Interviewer: The target is an Immunity protein 30 domain-containing protein from Clostridium, possibly just one domain of it, and the binder is a nanobody.

Target sequence: MQNNVDKLFIRLAKLFRTIEESGLTNVKLIEEKDIIDEFYNKSVSMVLRGKIPEHIDLILSFELTRAIRDNFDDEVIQCLILVKKLIEPIRNLKYDNIIEFAKVWASTEVYHEINDEILQKYVQRDFERGD

Starting nanobody: QVQLVESGGGLVQAGGSLRLSCAASGSIPSDNDMGWYRQAPGKQRELVAAISSSRYTYYADSVKGRFTISRDNAKNTVYLQMNSLKPGDTAVYYCNLLIFRGFRLSAYWGQGTQVTVSS

Co-folded model of the target and the binder:
């Protein structure tokens, strides 16, 4: 893991798998070490409390404004925007959206790791069901 | 390119009311979010209320039930009706406009309007 964007995508993929395998009730907040972790937890918390997507998006947009005013660097701001854009697709298990965003924003190595893992799991599930 | 002008601040007795206005001018996409922040001396600027172009609203817990945000999309103007004012509401109130273009966030701020609530 080489930068904040790659670390974020690994975490978002783990969140996706937790929701897919165990549902929202097994999702846990993380230990906060920086503003990206804090923003992730805020987003996840709003999902867990059942806030509607439009309210989550509005709140996160204005929280982003505070990060910009505090002069966080571009990579950090990009991570916050990615959380804002991906939290709803993740809740709805839209894995195509996660993969397409990783293709654009993550390193090639992390994109292939996430993409290959999802494809292999999907193929393995279908064989087990069909057999 | 985008300018925000606040008005409506002033001095008011506790229990009174004020209405803030903020007019945005310039090249503004119809899909935008507007909001009000406030900052008391020595404190961080805090989000008070926000409203989307579709009129979804957010309120800070400290102002729920007392403040109402609304907007006139044709005029790109946001309003904050502040009722039952308390001395703790004393702050500079800043209008804020947010525009997302893909992954690019543009945030615009007004210069602020002073609200002072006397006991």
């Amino acid at each position: 893991m080489q930068n904040n964007v790659d670390k974020l995508f690994i975490r978002l993929a783990k969140l996706f798998r937790t929701i897919e395998e165990s549902g929202l009730t097994n999702v846990k907040l993380i230990e906060e070490k920086d503003i990206i972790d804090e923003f992730y937890n805020k987003s996840v918390s709003m999902v867990l409390r059942g806030k509607i997507p439009e309210h989550i998006d509005l709140i996160l947009s204005f929280e982003l404004t505070r990060a910009i005013r505090d002069n966080f660097d571009d990579e950090v701001i990009q991570c916050l925007i990615l959380v804002k854009k991906l939290i709803e697709p993740i809740r709805n298990l839209k894995y195509d959206n996660i993969i397409e965003f990783a293709k654009v924003w993550a390193s090639t190595e992390v994109y292939h790791e996430i993409n290959d893992e999802i494809l292999q799991k999907y193929v393995q599930r279908d064989f087990e069901r069909g057999d | 390119q985008v300018q925000l002008v606040e008005s409506g601040g002033g001095l008011v007795q506790a229990g009174g009311s004020l209405r803030l206005s903020c007019a945005a001018s310039g090249s503004i996409p119809s899909d935008n979010d507007m909001g009000w922040y406030r900052q008391a001396p020595g404190k961080q600027r805090e989000l008070v209320a926000a409203i989307s172009s579709s009129r979804y609203t957010y309120y800070a817990d400290s102002v729920k039930g007392r403040f109402t945000i609304s907007r006139d999309n044709a005029k790109n103007t946001v309003y904050l009706q502040m009722n039952s004012l308390k001395p703790g509401d004393t702050a500079v109130y800043y209008c804020n406009l947010l525009i997302f273009r893909g992954f690019r966030l543009s945030a615009y701020w007004g210069q602020g309007t002073q609200v002072t609530v006397s006991s």

How does the starting design sit?

Designer: It lies against a largely helical surface. The structures and outcomes here are all computed predictions, with no measurement behind them. Numbering runs straight along each chain, without an antibody scheme.

The target's Phe62 is surrounded by the binder's Asp33 from CDR1, Ala50 from CDR2, Asn96 and Leu98 from CDR3, and the framework residues Tyr37 and Leu47. In CDR2, Tyr56 rests on the target's Ile52, Glu54 and His55, and Tyr58 on its Ile59. CDR3 also sends Phe100, Phe103 and Leu105 over a mostly hydrophobic stretch including the target's Leu64, Ile68, Ile81, Leu82 and Trp105.

Interviewer: Each swap is made in the binder and judged against the parent, meaning the best design so far. What does G35F in CDR1 do?

Designer: The modelled interaction gets weaker. Gly35 only grazes the target's Phe62, and with phenylalanine there the binder has no reliable placement. Other binder residues already enclose Phe62, so an added ring may have nowhere to go.

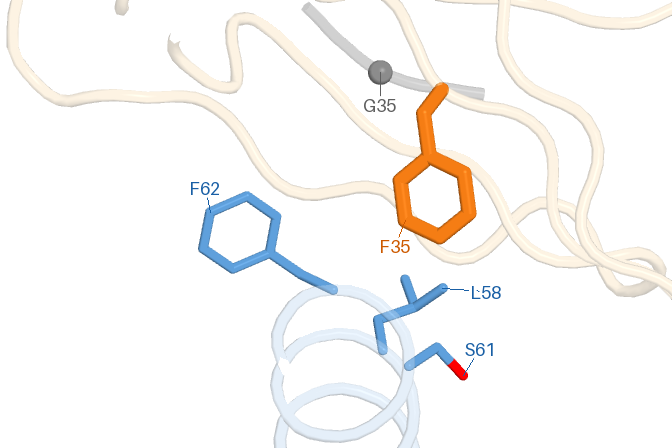
G35F beside the target's Leu58, Ser61 and Phe62, with the old side chain in gray, the new in orange and target residues in blue. Throughout, dashed lines are the polar contacts of just the one model drawn; only those that persist from model to model count as bonds in the text.

Interviewer: And F103G, in CDR3?

Designer: That greatly weakens the modelled interaction. Phe103 lies against the target's Ile81, Leu82, Lys85, Phe101 and Trp105. Glycine has no side chain to cover that patch, which probably explains why the design finds no dependable pose.

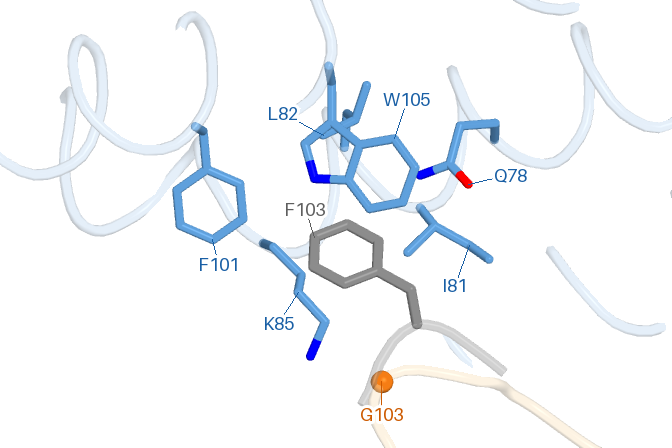
F103G laid onto the parent's pose, with the target's Ile81, Leu82, Phe101 and Trp105.

Interviewer: What about L105Y, further along that loop?

Designer: The modelled interaction is weaker. Leu105 sits on the target's Leu64 and Ile68, a natural match of aliphatic side chains. Tyrosine's position is uncertain, but a rigid ring with a polar tip may fit that surface less well.

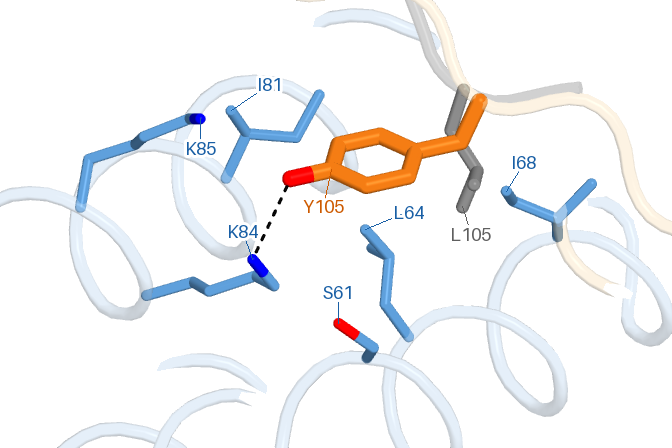
L105Y near the target's Leu64, Ile68 and Ile81.

Interviewer: How does S52G in CDR2 fare?

Designer: It weakens the modelled interaction. Ser52 just brushes the target's Leu58, and the glycine design has no trustworthy pose. So small a contact hardly explains the result, though glycine might loosen the loop.

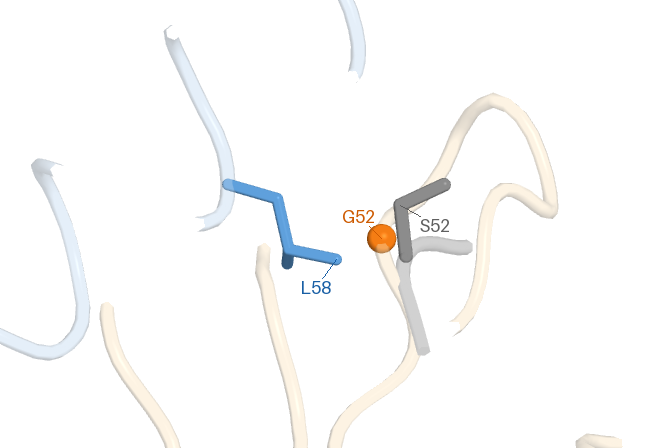
S52G next to the target's Leu58.

Interviewer: What happens with F103V?

Designer: The modelled interaction comes out weaker, and the pose is unsettled. Valine is hydrophobic, but it is short and branches close to the backbone. It probably cannot reach across the target's Ile81, Leu82 and Trp105 as phenylalanine does.

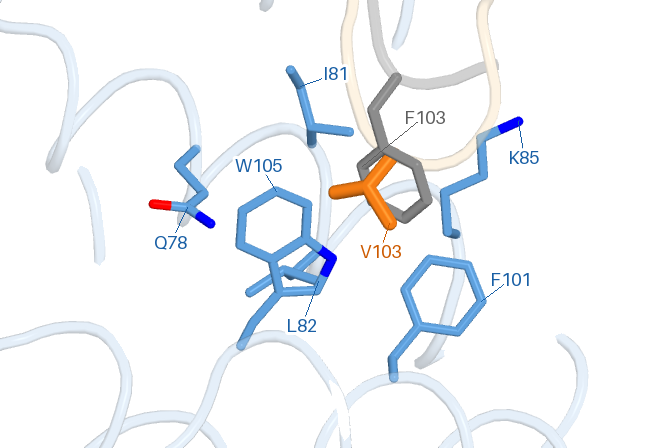
F103V among the target's Ile81, Leu82, Phe101 and Trp105.

Interviewer: And L105H?

Designer: Histidine gives a weaker modelled interaction. The parent's contact with the target's Leu64 and Ile68 gives way to a pose too uncertain to read. Tyrosine and histidine both bring a flat ring with polar atoms, so this spot seems to prefer leucine's shape and nonpolar character.

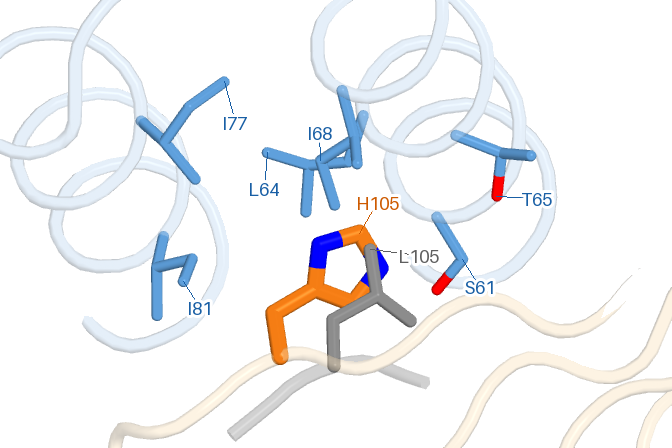
L105H near the target's Leu64, Thr65 and Ile68.

Interviewer: What comes of D33I in CDR1?

Designer: The modelled interaction gets much weaker. Asp33 touches the target's Leu58 and Phe62, so isoleucine might look a good match, yet the binder no longer settles convincingly. Those contacts don't account for it. Aspartate may help shape the loop or serve a polar role that isoleucine cannot.

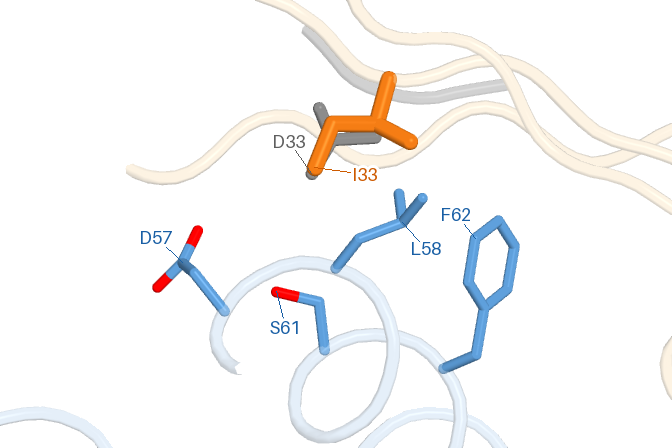
D33I with the target's Asp57, Leu58, Ser61 and Phe62.

Interviewer: How about L98W in CDR3?

Designer: There is a large drop in the strength of the modelled interaction. Leu98 fits against the target's Ser61, Phe62 and Thr65, in the middle of the interface. No clear pose emerges with tryptophan, whose double ring is probably too bulky there.

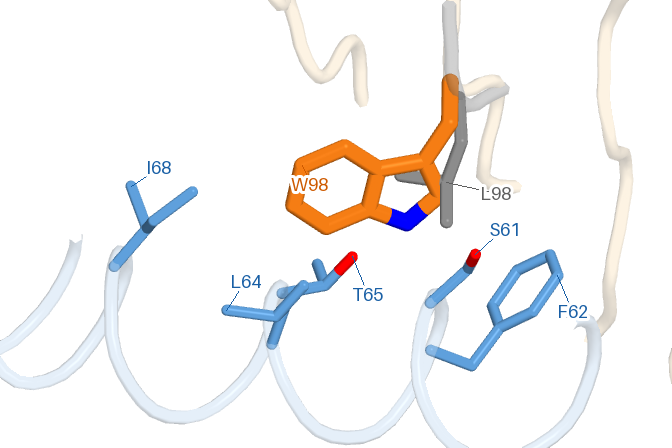
L98W laid onto the parent's pose, with the target's Ser61, Phe62 and Thr65.

Interviewer: And G102V, also in CDR3?

Designer: It leaves the modelled interaction far weaker. The backbone of Gly102 hydrogen-bonds to the target's Lys85, while the valine design cannot be placed with confidence. Glycine allows backbone angles that other residues resist, and the loop may need them to turn.

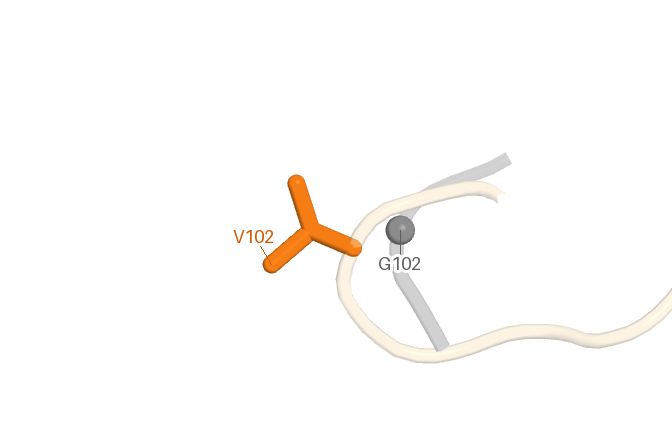
G102V, with no target residue close enough to be drawn.

Interviewer: What does F103L do?

Designer: The modelled interaction gets stronger. Leucine keeps the contacts with the target's Ile81, Leu82, Lys85 and Trp105, giving up Phe101 and picking up Gln78. It reaches further than valine and is more pliable than phenylalanine, which may let it nestle better.

Elsewhere, the binder's Asp33 gains a hydrogen bond to the target's Ser61. The binder's Tyr37 loses its hydrogen bond to the Phe62 backbone, and its Trp109 leaves the target's Thr65, so the benefit may not be purely local. This design becomes the parent.

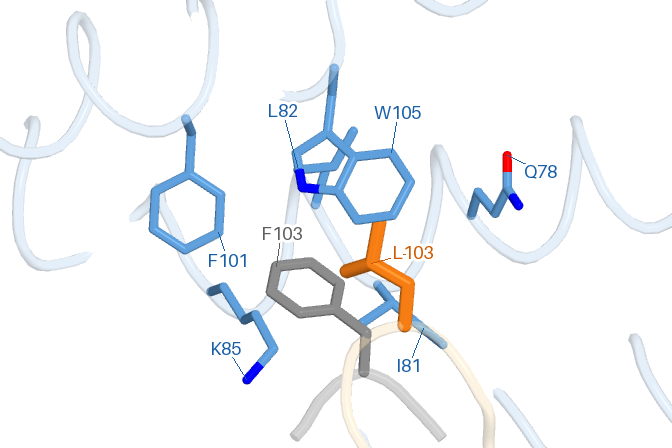
F103L among the target's Gln78, Ile81, Leu82, Lys85, Phe101 and Trp105.

Interviewer: With F103L in place, what about G102S?

Designer: The modelled interaction weakens sharply. In this parent, Gly102 only skims the target's Ile81 and Lys85, yet even serine leaves the pose in doubt. That points more to the loop's shape than to a lost contact.

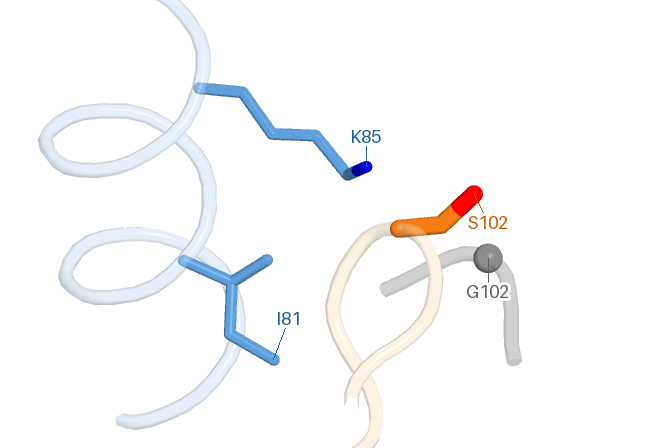
G102S laid onto the parent's pose, with the target's Ile81 and Lys85.

Interviewer: And L103D?

Designer: Aspartate makes the modelled interaction much weaker, with no credible pose. It would put a charge where leucine covers the target's Ile81, Leu82 and Trp105. Stripping water from a carboxylate is costly, and the target's nearby Lys85 apparently cannot compensate.

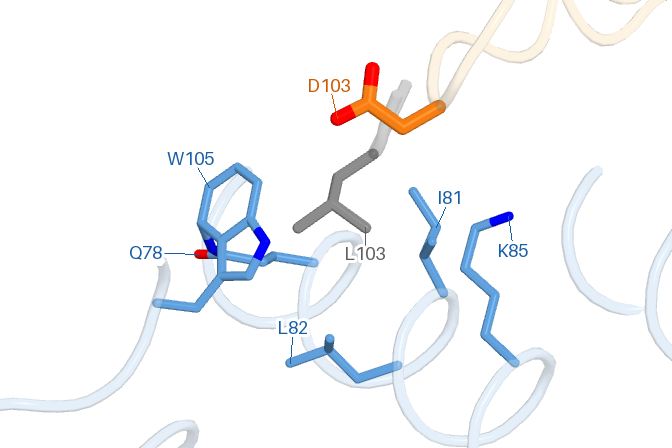
L103D with the target's Ile81, Leu82, Lys85 and Trp105.

Interviewer: How does Y58L in CDR2 turn out?

Designer: The modelled interaction gets much stronger. Tyrosine rests on the target's Ile59, whereas the new leucine meets both Ile59 and the target's own Leu58. A compact, branched side chain probably meshes better with that aliphatic pair. The binder's Trp109 also returns to the target's Thr65. The parent now carries F103L and Y58L.

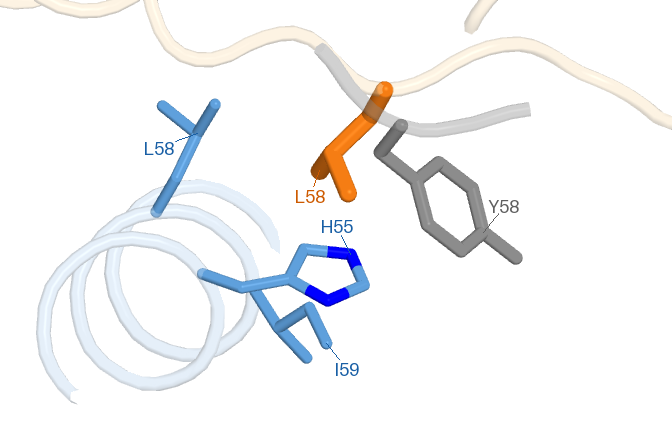
Y58L against the target's His55, Leu58 and Ile59.

Interviewer: What is the effect of L98S?

Designer: A far weaker modelled interaction. Serine makes a hydrogen bond to the target's Thr65, but gives up leucine's packing on Ser61 and Phe62. The binder's Asp33 also comes off Phe62, and its Phe100 off Ser61. The hydrogen bond seems a poor trade for filling that space. Taken with tryptophan, this suggests the position needs a medium-sized hydrophobic residue.

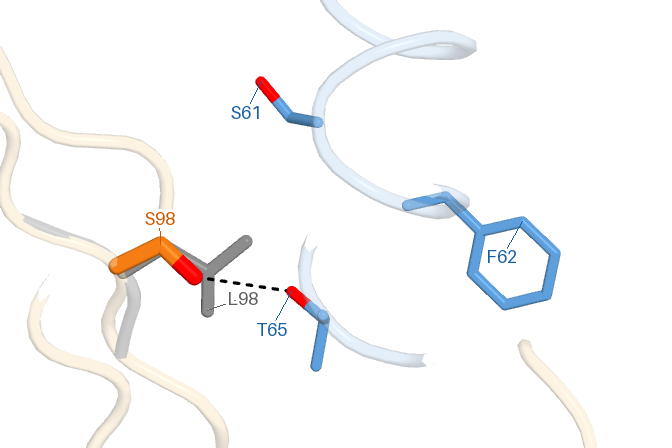
L98S with the target's Ser61, Phe62 and Thr65.

Interviewer: And G102R?

Designer: The modelled interaction is greatly weakened. Glycine here has only glancing contact with the target's Ile81, Lys85 and Trp105, and arginine yields no firm placement. Branched, small polar and long charged replacements all fare badly, so the likeliest reading is that the turn has no tolerance for a side chain.

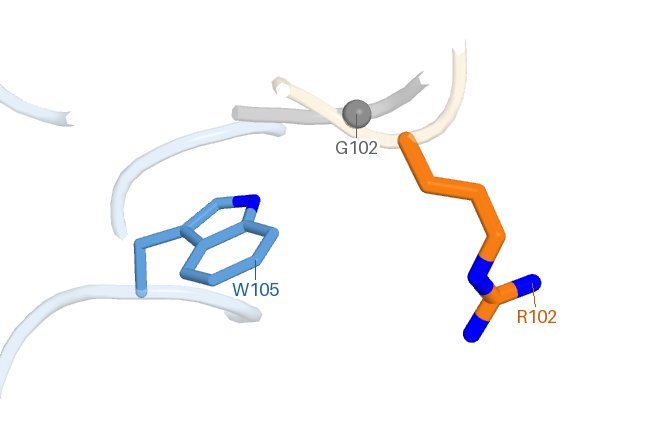
G102R near the target's Trp105.

Interviewer: What about L103M?

Designer: With methionine the modelled interaction gets weaker. It touches the target's Gln78, Ile81, Leu82 and Trp105, as leucine does in this parent, and adds Lys85. The binder's Asp33 even moves away from the like charge of the target's Asp57. The contacts therefore don't explain the decline, although methionine's floppier chain may cost more to hold still.

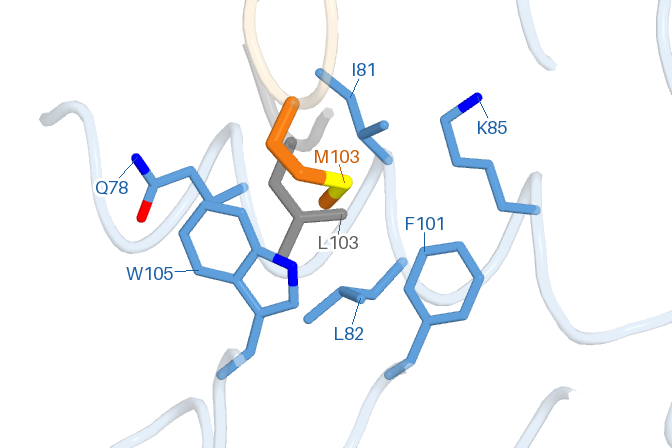
L103M among the target's Gln78, Ile81, Leu82, Lys85 and Trp105.

Interviewer: What happens with A107V in CDR3?

Designer: It strengthens the modelled interaction. Alanine has no consistent contact with the target, while valine reaches its Thr65, and the binder's Trp109 lets go of that residue. Valine's extra methyl groups plausibly suit threonine's nonpolar side. The binder's Asp33 also stops sitting close to the target's Asp57, which may ease repulsion. A107V joins F103L and Y58L in the parent.

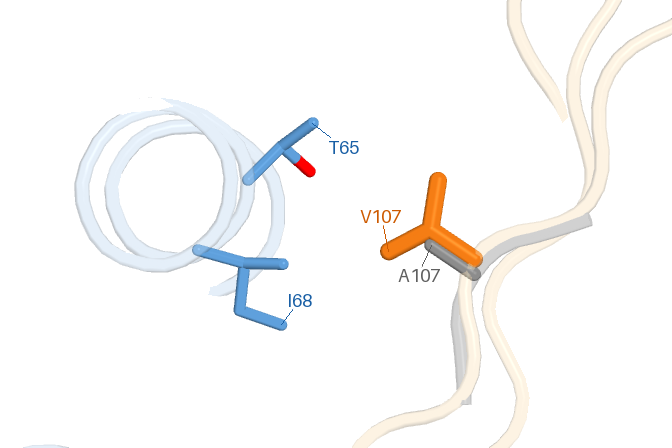
A107V beside the target's Thr65 and Ile68.

Interviewer: And N96Y, at the base of CDR3?

Designer: The modelled interaction is essentially unchanged. Asparagine lightly touches the target's Phe62 and Thr65, and tyrosine settles against Phe62. The binder's Asp31 gains a salt bridge to the target's Lys85, and its Asp33 packs against the target's Ser61. However, Asp33 is again near the target's Asp57, the binder's Asp33 and Ala50 lose Phe62, and its Tyr56 loses the target's His55. Gains and losses appear to cancel, and the parent stays.

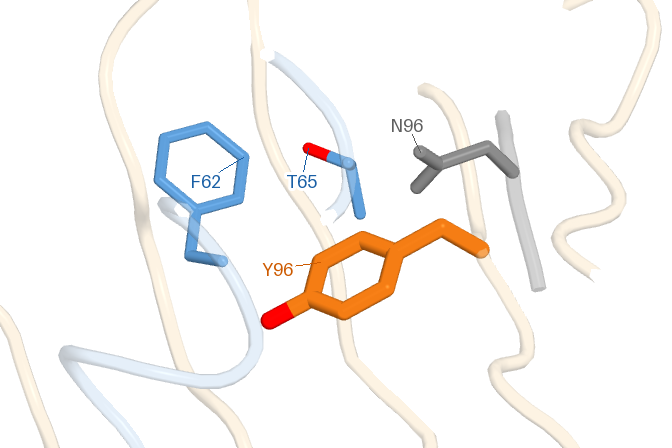
N96Y with the target's Phe62 and Thr65.

Interviewer: Which design is best overall?

Designer: The one carrying Y58L, F103L and A107V. Its modelled interaction is much stronger than the starting design's, and its interface is predicted with confidence.

Final nanobody: QVQLVESGGGLVQAGGSLRLSCAASGSIPSDNDMGWYRQAPGKQRELVAAISSSRYTLYADSVKGRFTISRDNAKNTVYLQMNSLKPGDTAVYYCNLLIFRGLRLSVYWGQGTQVTVSS

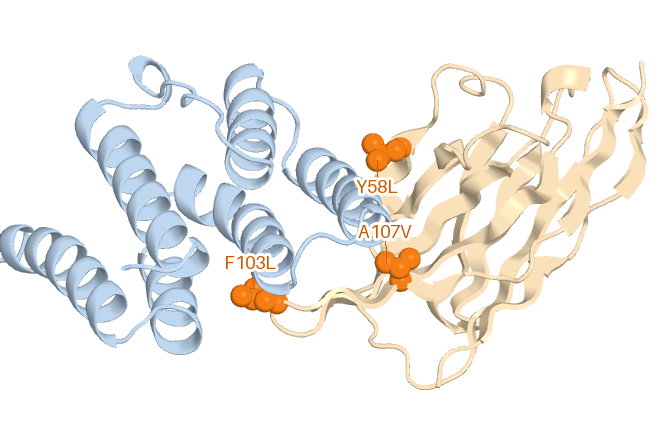
The whole final complex, with the target in pale blue, the binder in pale orange and the side chains that differ from the start as orange spheres.

Interviewer: So what does this target want from a binder?

Designer: The predictions favor medium-sized aliphatic side chains fitted closely to its helices. In the binder, that means leucine at 58 for the target's Leu58 and Ile59, at 98 for Ser61 and Phe62, at 103 for Gln78, Ile81, Leu82 and Trp105, and at 105 for Leu64 and Ile68, plus valine at 107 for Thr65.

They also favor keeping the binder's Gly35, Ser52 and Gly102, probably for space or loop shape, and its Asp33, which hydrogen-bonds to the target's Ser61. The binder's Tyr37, Leu47, Ala50, Tyr56 and Phe100 complete the interface, though their preferences are untested.

The predictions argue against bulky rings at binder positions 35 and 98, polar rings at 105, isoleucine at 33 and adding a side chain at 102. They also disfavor shrinking 98 or 103, or putting a negative charge at 103. An extra contact or hydrogen bond is not enough if the surrounding packing suffers.